Engineer: A lysine on a helix of our target, a Klebsiella antirestriction protein, sits among two aspartates and a tryptophan of the starting nanobody.

The target is: MKVKKIPQRQRMSFLPSLFGGYFLTGESFVFGFMDKYAKDYTGGHYEFMKAENGAMYLKPDNGYYLSLPNYFNEVISADFCGIIATSYALNWLIHKAHIKGNDQLFNLLLDRNQKLNDYIGTFKDKDYDLVKFAIN

The nanobody, our first template, is: QVQLQESGGGLVQAGGSLRLSCAASGSILSKFFVDWDRQAPGKQRELVATINPRGYTYYADSVKGRFTISRDNAKNTVYLQMNSLKPEDTAVYYCNAYRPGLRPGEDDYWGQGTQVTVSS

Here is the predicted structure of the unmutated complex.
């Protein structure tokens, strides 16, 4: 499945399309996730990525060694780091939308999470298993 | 424990202004996202505005240009300045302070709400 970069000038259409009105929070979650769990991460530029099925994610500038509380410990590409971090952000925001009783936002975020999971489902067996372990 | 208290609500005529305050009992607001949500009777709660720790803001389309969220870290208080008020702005307004993390619901605090009523 092809994935394209969305230009930075489209930030204010991309981020709300991915995270709804919580896009500042969602973006901050992705940055904080990488800061906490990626070895030697010191910030950097993120690309806006969109797959043909409509899955969207933020992509860091490098791959990293990710060490997660679920015992995932692997060197991971920039794309997979971004997919993993974005999946965790979407799941966190889904819970917050549920607690707030914001059904419109909840349904938007569920759709975005499903598209990302469907995109992950197109990966080769090794890559699929790797990413599914990280996000499980 | 962190507690949030909203104030500044009341009854105002359409076209008027109000300033809501969300005061915290601890020094949390400099590190936290702060949302203003509102809920009218029989409606879903909606996000009105947010401010992050760096001072970046977001506004719902229905209030953009009329409402301004701001933070005074010295007073540990977040404000919502509401100008050009409309009857549609009538709701209970809640402040919510939170910090994103792997465990949902951790570091997530709410105020009791303050009523805003805009008469035509």
């Amino acid at each position: 499945m092809k994935v394209k970069k969305i230009p930075q000038r489209q930030r204010m259409s991309f981020l709300p399309s991915l995270f709804g009105g919580y896009f500042l929070t969602g973006e901050s979650f992705v940055f904080g996730f990488m800061d906490k769990y990626a070895k030697d991460y010191t910030g950097g530029h993120y690309e806006f990525m969109k797959a043909e099925n409509g899955a969207m994610y933020l992509k860091p500038d490098n791959g990293y060694y990710l060490s997660l509380p679920n015992y995932f410990n692997e060197v991971i590409s920039a794309d997979f780091c971004g997919i993993i971090a974005t999946s965790y952000a979407l799941n966190w925001l889904i819970h917050k939308a549920h607690i707030k009783g914001n059904d419109q936002l909840f349904n938007l975020l569920l759709d975005r999470n499903q598209k990302l999971n469907d995109y992950i489902g197109t990966f080769k067996d090794k890559d699929y298993d790797l990413v599914k372990f990280a996000i499980n | 424990q962190v507690q949030l208290q909203e104030s500044g609500g009341g009854l105002v005529q359409a076209g008027g202004s109000l300033r809501l305050s969300c005061a915290a009992s601890g020094s949390i607001l400099s590190k936290f996202f702060v949302d203003w949500d509102r809920q009218a009777p029989g409606k879903q709660r909606e996000l009105v505005a947010t401010i992050n720790p760096r001072g970046y803001t977001y506004y719902a389309d229905s209030v953009k240009g009329r409402f301004t969220i701001s933070r005074d870290n010295a007073k540990n208080t977040v404000y919502l300045q509401m100008n050009s008020l409309k009857p549609e702005d009538t709701a209970v307004y809640y402040c919510n302070a939170y910090r994103p993390g792997l465990r949902p619901g951790e570091d997530d605090y709410w105020g009791q709400g303050t009523q805003v009523t805009v008469s035509s």

Analyst: Every structure and effect here is computed from a modelled interface, not measured. Numbering runs sequentially along each chain, without an antibody scheme.

Engineer: What do F33N, Y58S and D108M do?

Analyst: They are predicted to diminish binding greatly. In CDR1, binder Phe33 lies against target Leu24, Thr25 and Ser28, whereas asparagine only hydrogen-bonds to Ser28. Binder Ser58 trades target Gly21 and Phe23 for Leu24, and Met108 replaces a salt bridge to target Lys96 with packing. Losing two aromatic rings may be the cost.

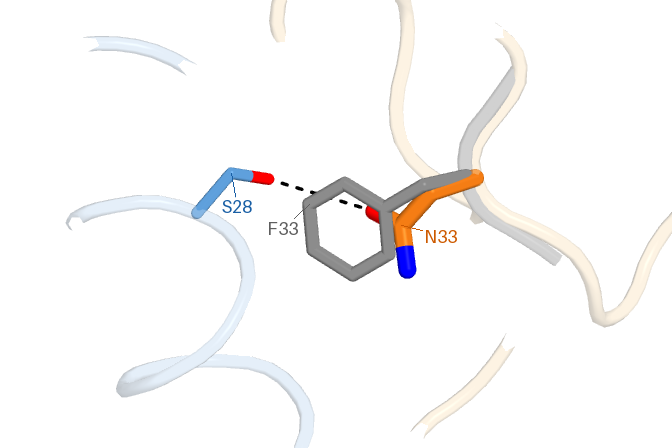
F33N beside target Ser28, with the old binder laid onto the new pose, the old side chain gray, the new orange and the target blue. Dashes in these pictures mark polar contacts in a single prediction; only those that persist from model to model count as bonds in the text.

Engineer: And F33I, D35L and P104N?

Analyst: Predicted binding diminishes sharply, and the mutant cannot be placed reliably. In the template, Asp35 pairs with target Lys100, and Pro104 rests on target Trp92 and His95. Leucine cannot form that salt bridge, which is one plausible cause.

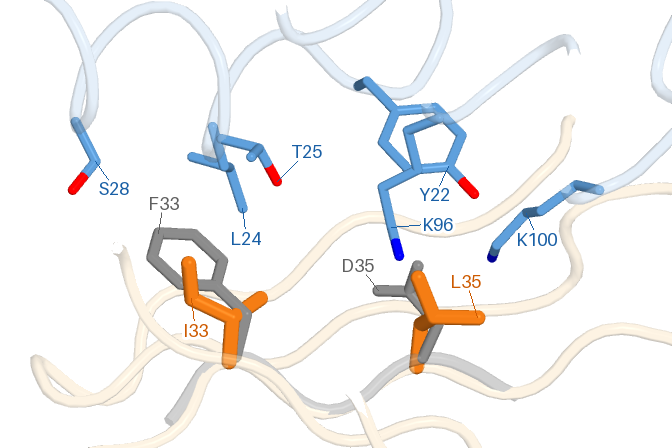
F33I and D35L laid onto the earlier pose, near target Leu24, Thr25, Ser28 and Lys100.

Engineer: What about F32Y, Y56S and T57V?

Analyst: This mutant is predicted to boost binding and becomes the template. In CDR2, Ser56 still touches target Leu24 and Val57 still only grazes it, while binder residue 32 has no steady contact either way. Framework Gln44 gains a hydrogen bond to the backbone of target Asp103, but the mutated residues' contacts don't explain the gain.

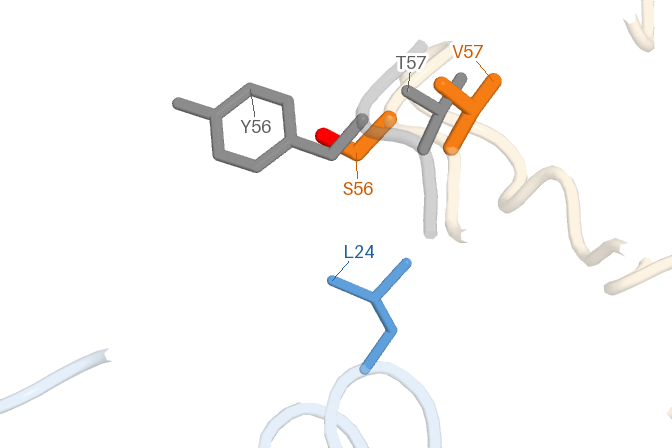
Y56S and T57V beside target Leu24.

Engineer: How do D35F, Y98L and R103K fare?

Analyst: They are predicted to diminish binding severely, leaving no trustworthy pose. The template's Tyr98, in CDR3, hydrogen-bonds to target Thr25 and lies against Trp92 and Lys96. Leucine lacks its ring and hydroxyl, and binder Phe35 offers target Lys100 no countercharge. Either loss probably outweighs changing binder Arg103, which only brushes target Trp92.

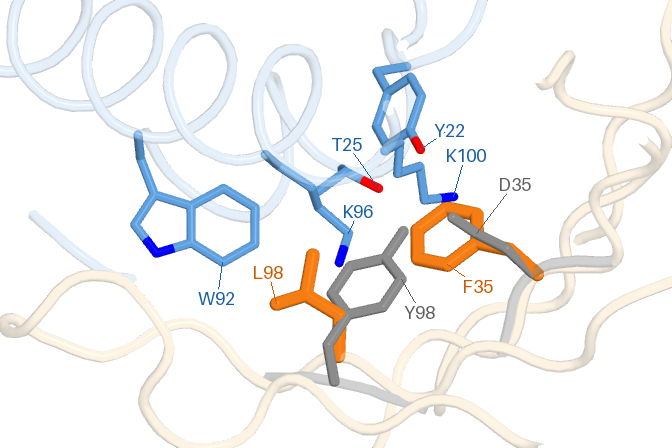
Y98L and D35F laid onto the earlier pose, near target Thr25, Trp92, Lys96 and Lys100.

Engineer: What happens with Y58G, L102P and G105D?

Analyst: Binding is predicted to diminish. Binder Gly58 gives up most of the tyrosine's contact with target Gly21, Phe23 and Leu24. In CDR3, Leu102 reaches target Phe33, Tyr37, Pro69 and Tyr88, but proline here finds no steady partner, nor does Asp105. Lost packing at both patches is the likely reason.

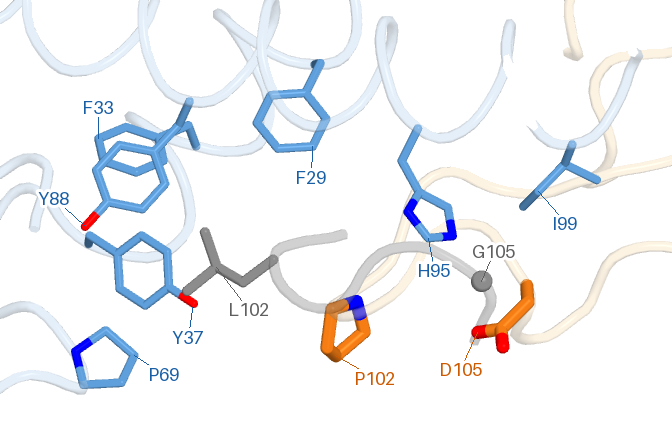
L102P and G105D with target Phe33, Tyr37, Pro69, Tyr88 and His95.

Engineer: And Y58E, R103N and G105T?

Analyst: These are predicted to diminish binding greatly. Binder Glu58 still meets target Phe23 and Leu24, though a charge probably suits those nonpolar side chains poorly. Framework Gln44 and Leu47 also lose target Asp103 and Gly21, respectively. The two CDR3 positions make glancing contact at most, before or after.

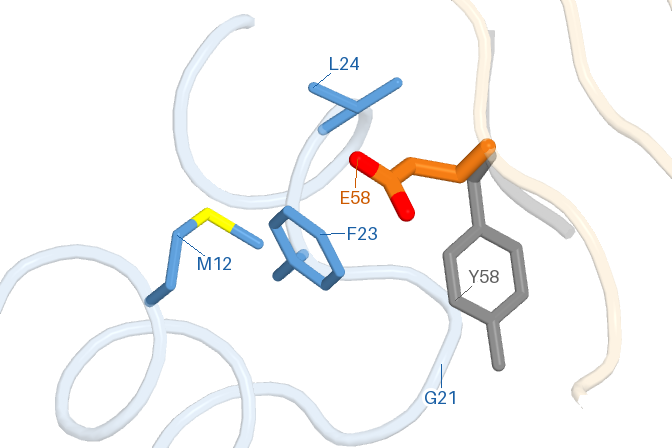
Y58E among target Met12, Gly21, Phe23 and Leu24.

Engineer: What about N52S, G101M and R103N?

Analyst: Together they boost predicted binding, and all three enter the template. Binder Met101 keeps glycine's backbone hydrogen bond to target Trp92, while Asn103 drops arginine's faint contact with that ring. Binder residue 52 has no steady partner in either form. The contacts leave this gain unexplained.

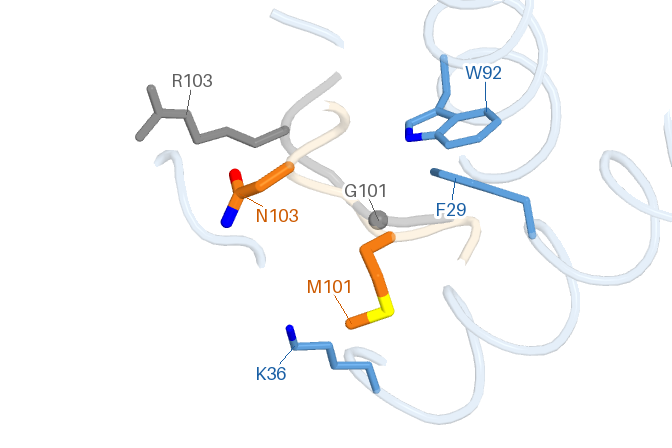
G101M and R103N near target Phe29, Lys36 and Trp92.

Engineer: What do M101F and D108T do?

Analyst: Predicted binding is about unchanged, so the template stays. Binder Phe101 loses the backbone hydrogen bond and merely skims target Phe29, Lys36 and Trp92. Binder Thr108 loses the salt bridge to target Lys96, while framework Arg45 gains contact with target Lys100. Both lost bonds seem dispensable here.

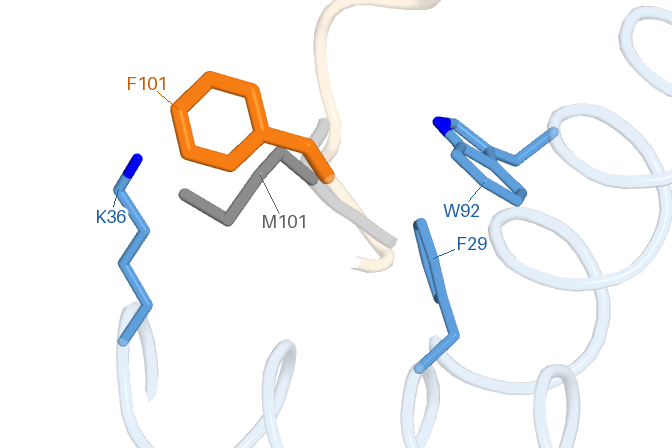
M101F near target Phe29, Lys36 and Trp92.

Engineer: And Y58M, R99F and M101I?

Analyst: Binding is predicted to hold roughly level, and the mutations are not kept. Binder Met58 covers target Gly21 and Phe23 as tyrosine does and adds Leu24, suggesting that a long nonpolar chain can replace the ring. Binder residue 99 only grazes target Trp92 either way, and Ile101 loses the backbone bond to it.

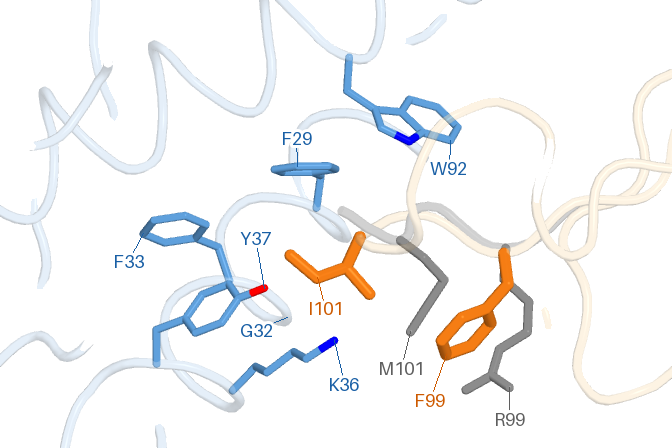
M101I and R99F near target Phe29, Lys36, Tyr37 and Trp92.

Engineer: How do L102P and P104G fare?

Analyst: The pair is predicted to boost binding and joins the template. Binder Leu102 touches target Tyr37, Pro69 and Tyr88; proline instead settles against helical Phe29, Phe33, Lys36 and Tyr37, with a backbone hydrogen bond to Lys36. Binder Gly104 releases target Trp92 and His95. Since L102P finds no steady contact in the earlier mutant, glycine's flexibility may let the loop seat it, although other residues differ too.

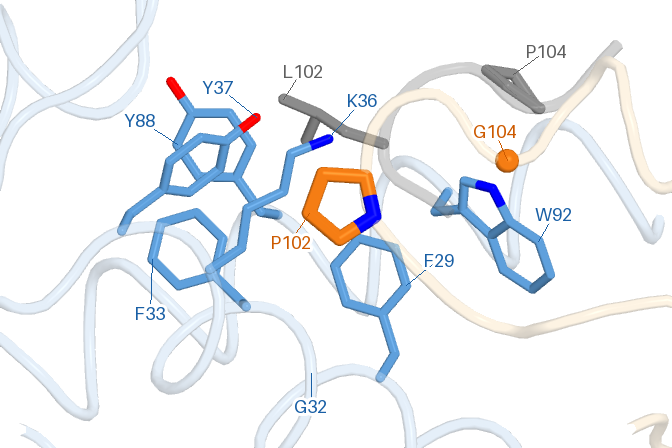
L102P and P104G with target Phe29, Phe33, Lys36, Tyr37 and Trp92.

Engineer: What about T50L and D108E?

Analyst: They leave predicted binding much the same, and the template stands. In CDR2, Thr50 hardly reaches target Thr25, whereas leucine lies against Tyr22 and Leu24. Binder Glu108 preserves the salt bridge to target Lys96, and binder Asp35 gains a hydrogen bond to target Tyr22. The added contacts bring no evident benefit.

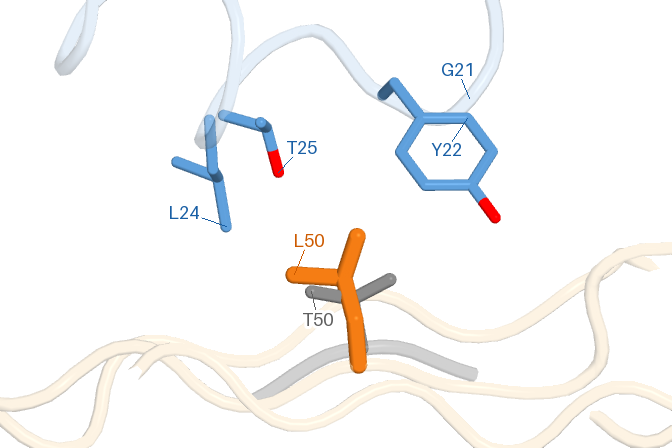
T50L beside target Gly21, Tyr22, Leu24 and Thr25.

Engineer: What happens with N96E, P100L and D108W?

Analyst: Binding is predicted to diminish steeply. Binder Glu96 swaps a hydrogen bond to target Lys96 for a salt bridge to Lys100, and binder Trp108 replaces its salt bridge with packing, so target Lys96 loses two polar partners. Binder Leu100 keeps proline's contacts with target Thr25, Phe29 and Trp92 and adds Ser28. Yet binder Pro102 loses its hydrogen bond and its contact with target Tyr37, suggesting a disturbed loop.

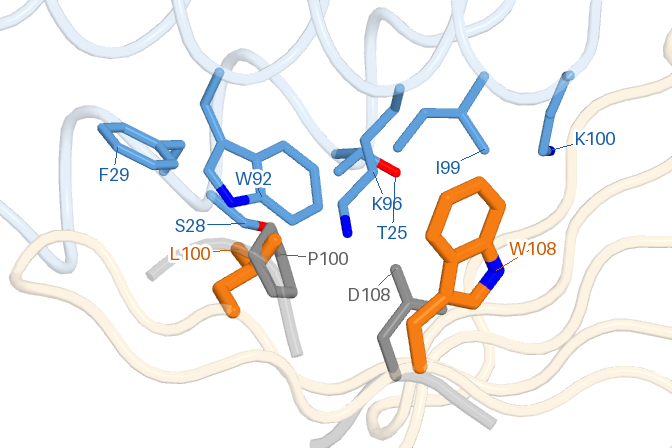
P100L and D108W with target Thr25, Phe29, Trp92, Lys96 and Lys100.

Engineer: And S56I, Y98S and N103Y?

Analyst: This mutant is predicted to diminish binding. Binder Ser98 hydrogen-bonds to target Lys96 but loses tyrosine's bond to Thr25 and all its packing. Binder Ile56 stays on target Leu24, and binder Tyr103 gains packing against target Tyr37 and Pro69, apparently too little to compensate.

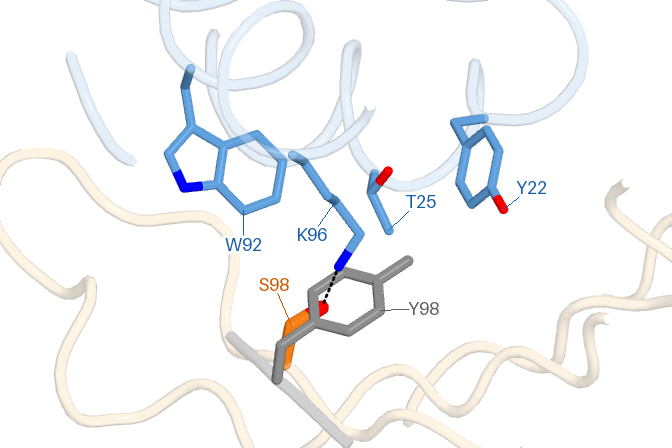
Y98S among target Tyr22, Thr25, Trp92 and Lys96.

Engineer: What do D35N and Y58L do?

Analyst: They diminish predicted binding greatly, and no dependable pose emerges. Asparagine keeps the shape of binder Asp35 but lacks the charge that pairs with target Lys100. That seems the likelier cause, though branched leucine may also fit target Gly21 and Phe23 less well than tyrosine or methionine.

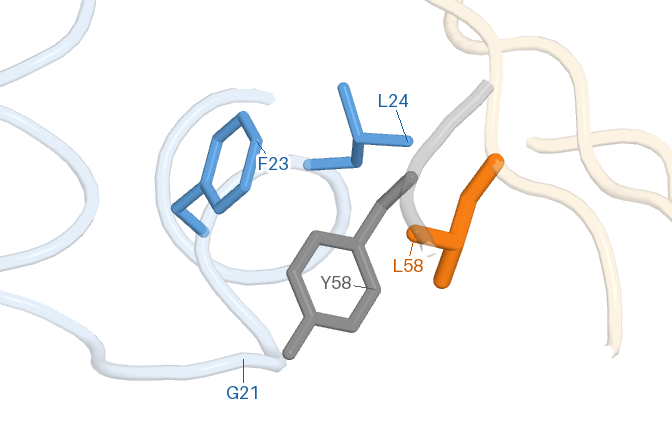
Y58L laid onto the earlier pose, beside target Gly21, Phe23 and Leu24.

Engineer: How about Y98H and P100L?

Analyst: Predicted binding diminishes sharply, with the pose uncertain. The template's Tyr98 and Pro100 both lie against target Thr25 and Trp92. Histidine has a shorter reach and leucine lacks proline's backbone constraint, so either could unsettle this patch.

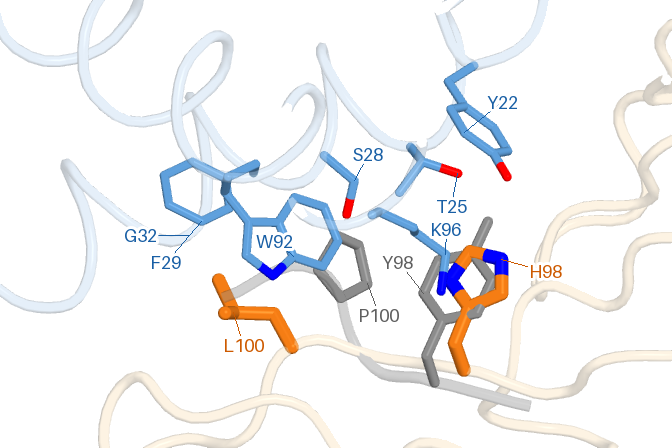
P100L and Y98H laid onto the earlier pose, near target Thr25, Phe29, Trp92 and Lys96.

Engineer: Which design comes out best overall?

Analyst: The template carrying F32Y, N52S, Y56S, T57V, G101M, L102P, R103N and P104G, which together are predicted to boost binding greatly over the start.

Its sequence is: QVQLQESGGGLVQAGGSLRLSCAASGSILSKYFVDWDRQAPGKQRELVATISPRGSVYYADSVKGRFTISRDNAKNTVYLQMNSLKPEDTAVYYCNAYRPMPNGGEDDYWGQGTQVTVSS

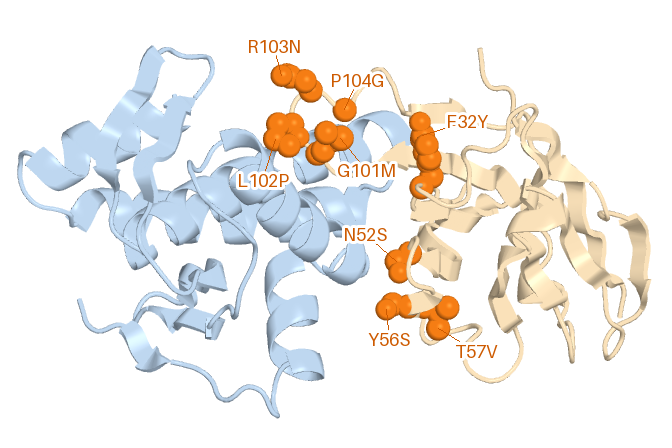
The final complex, with the target pale blue, the binder pale orange and side chains that differ from the start as orange spheres.

Engineer: So what does this target want from a binder?

Analyst: The predictions favor acidic partners for target Lys100, supplied by binder Asp35 and Asp37, with Arg45 and Trp110 packed alongside. They favor binder Tyr98 and Pro100 against target Thr25 and Trp92, and binder Pro102, accompanied by Gly104, against the target helix from Phe29 to Tyr37. The target stretch from Gly21 to Ser28 seems to prefer large, mostly nonpolar partners: phenylalanine at binder position 33, and tyrosine or methionine at 58. Binder position 101 accepts several side chains, and 108 tolerates threonine or glutamate.

On the binder, the predictions argue against neutralizing Asp35, shrinking Tyr98, replacing Phe33 or Pro100, making 58 tiny or acidic, and making 108 bulky and nonpolar. Every mutant combines mutations, so each single-position preference remains an inference.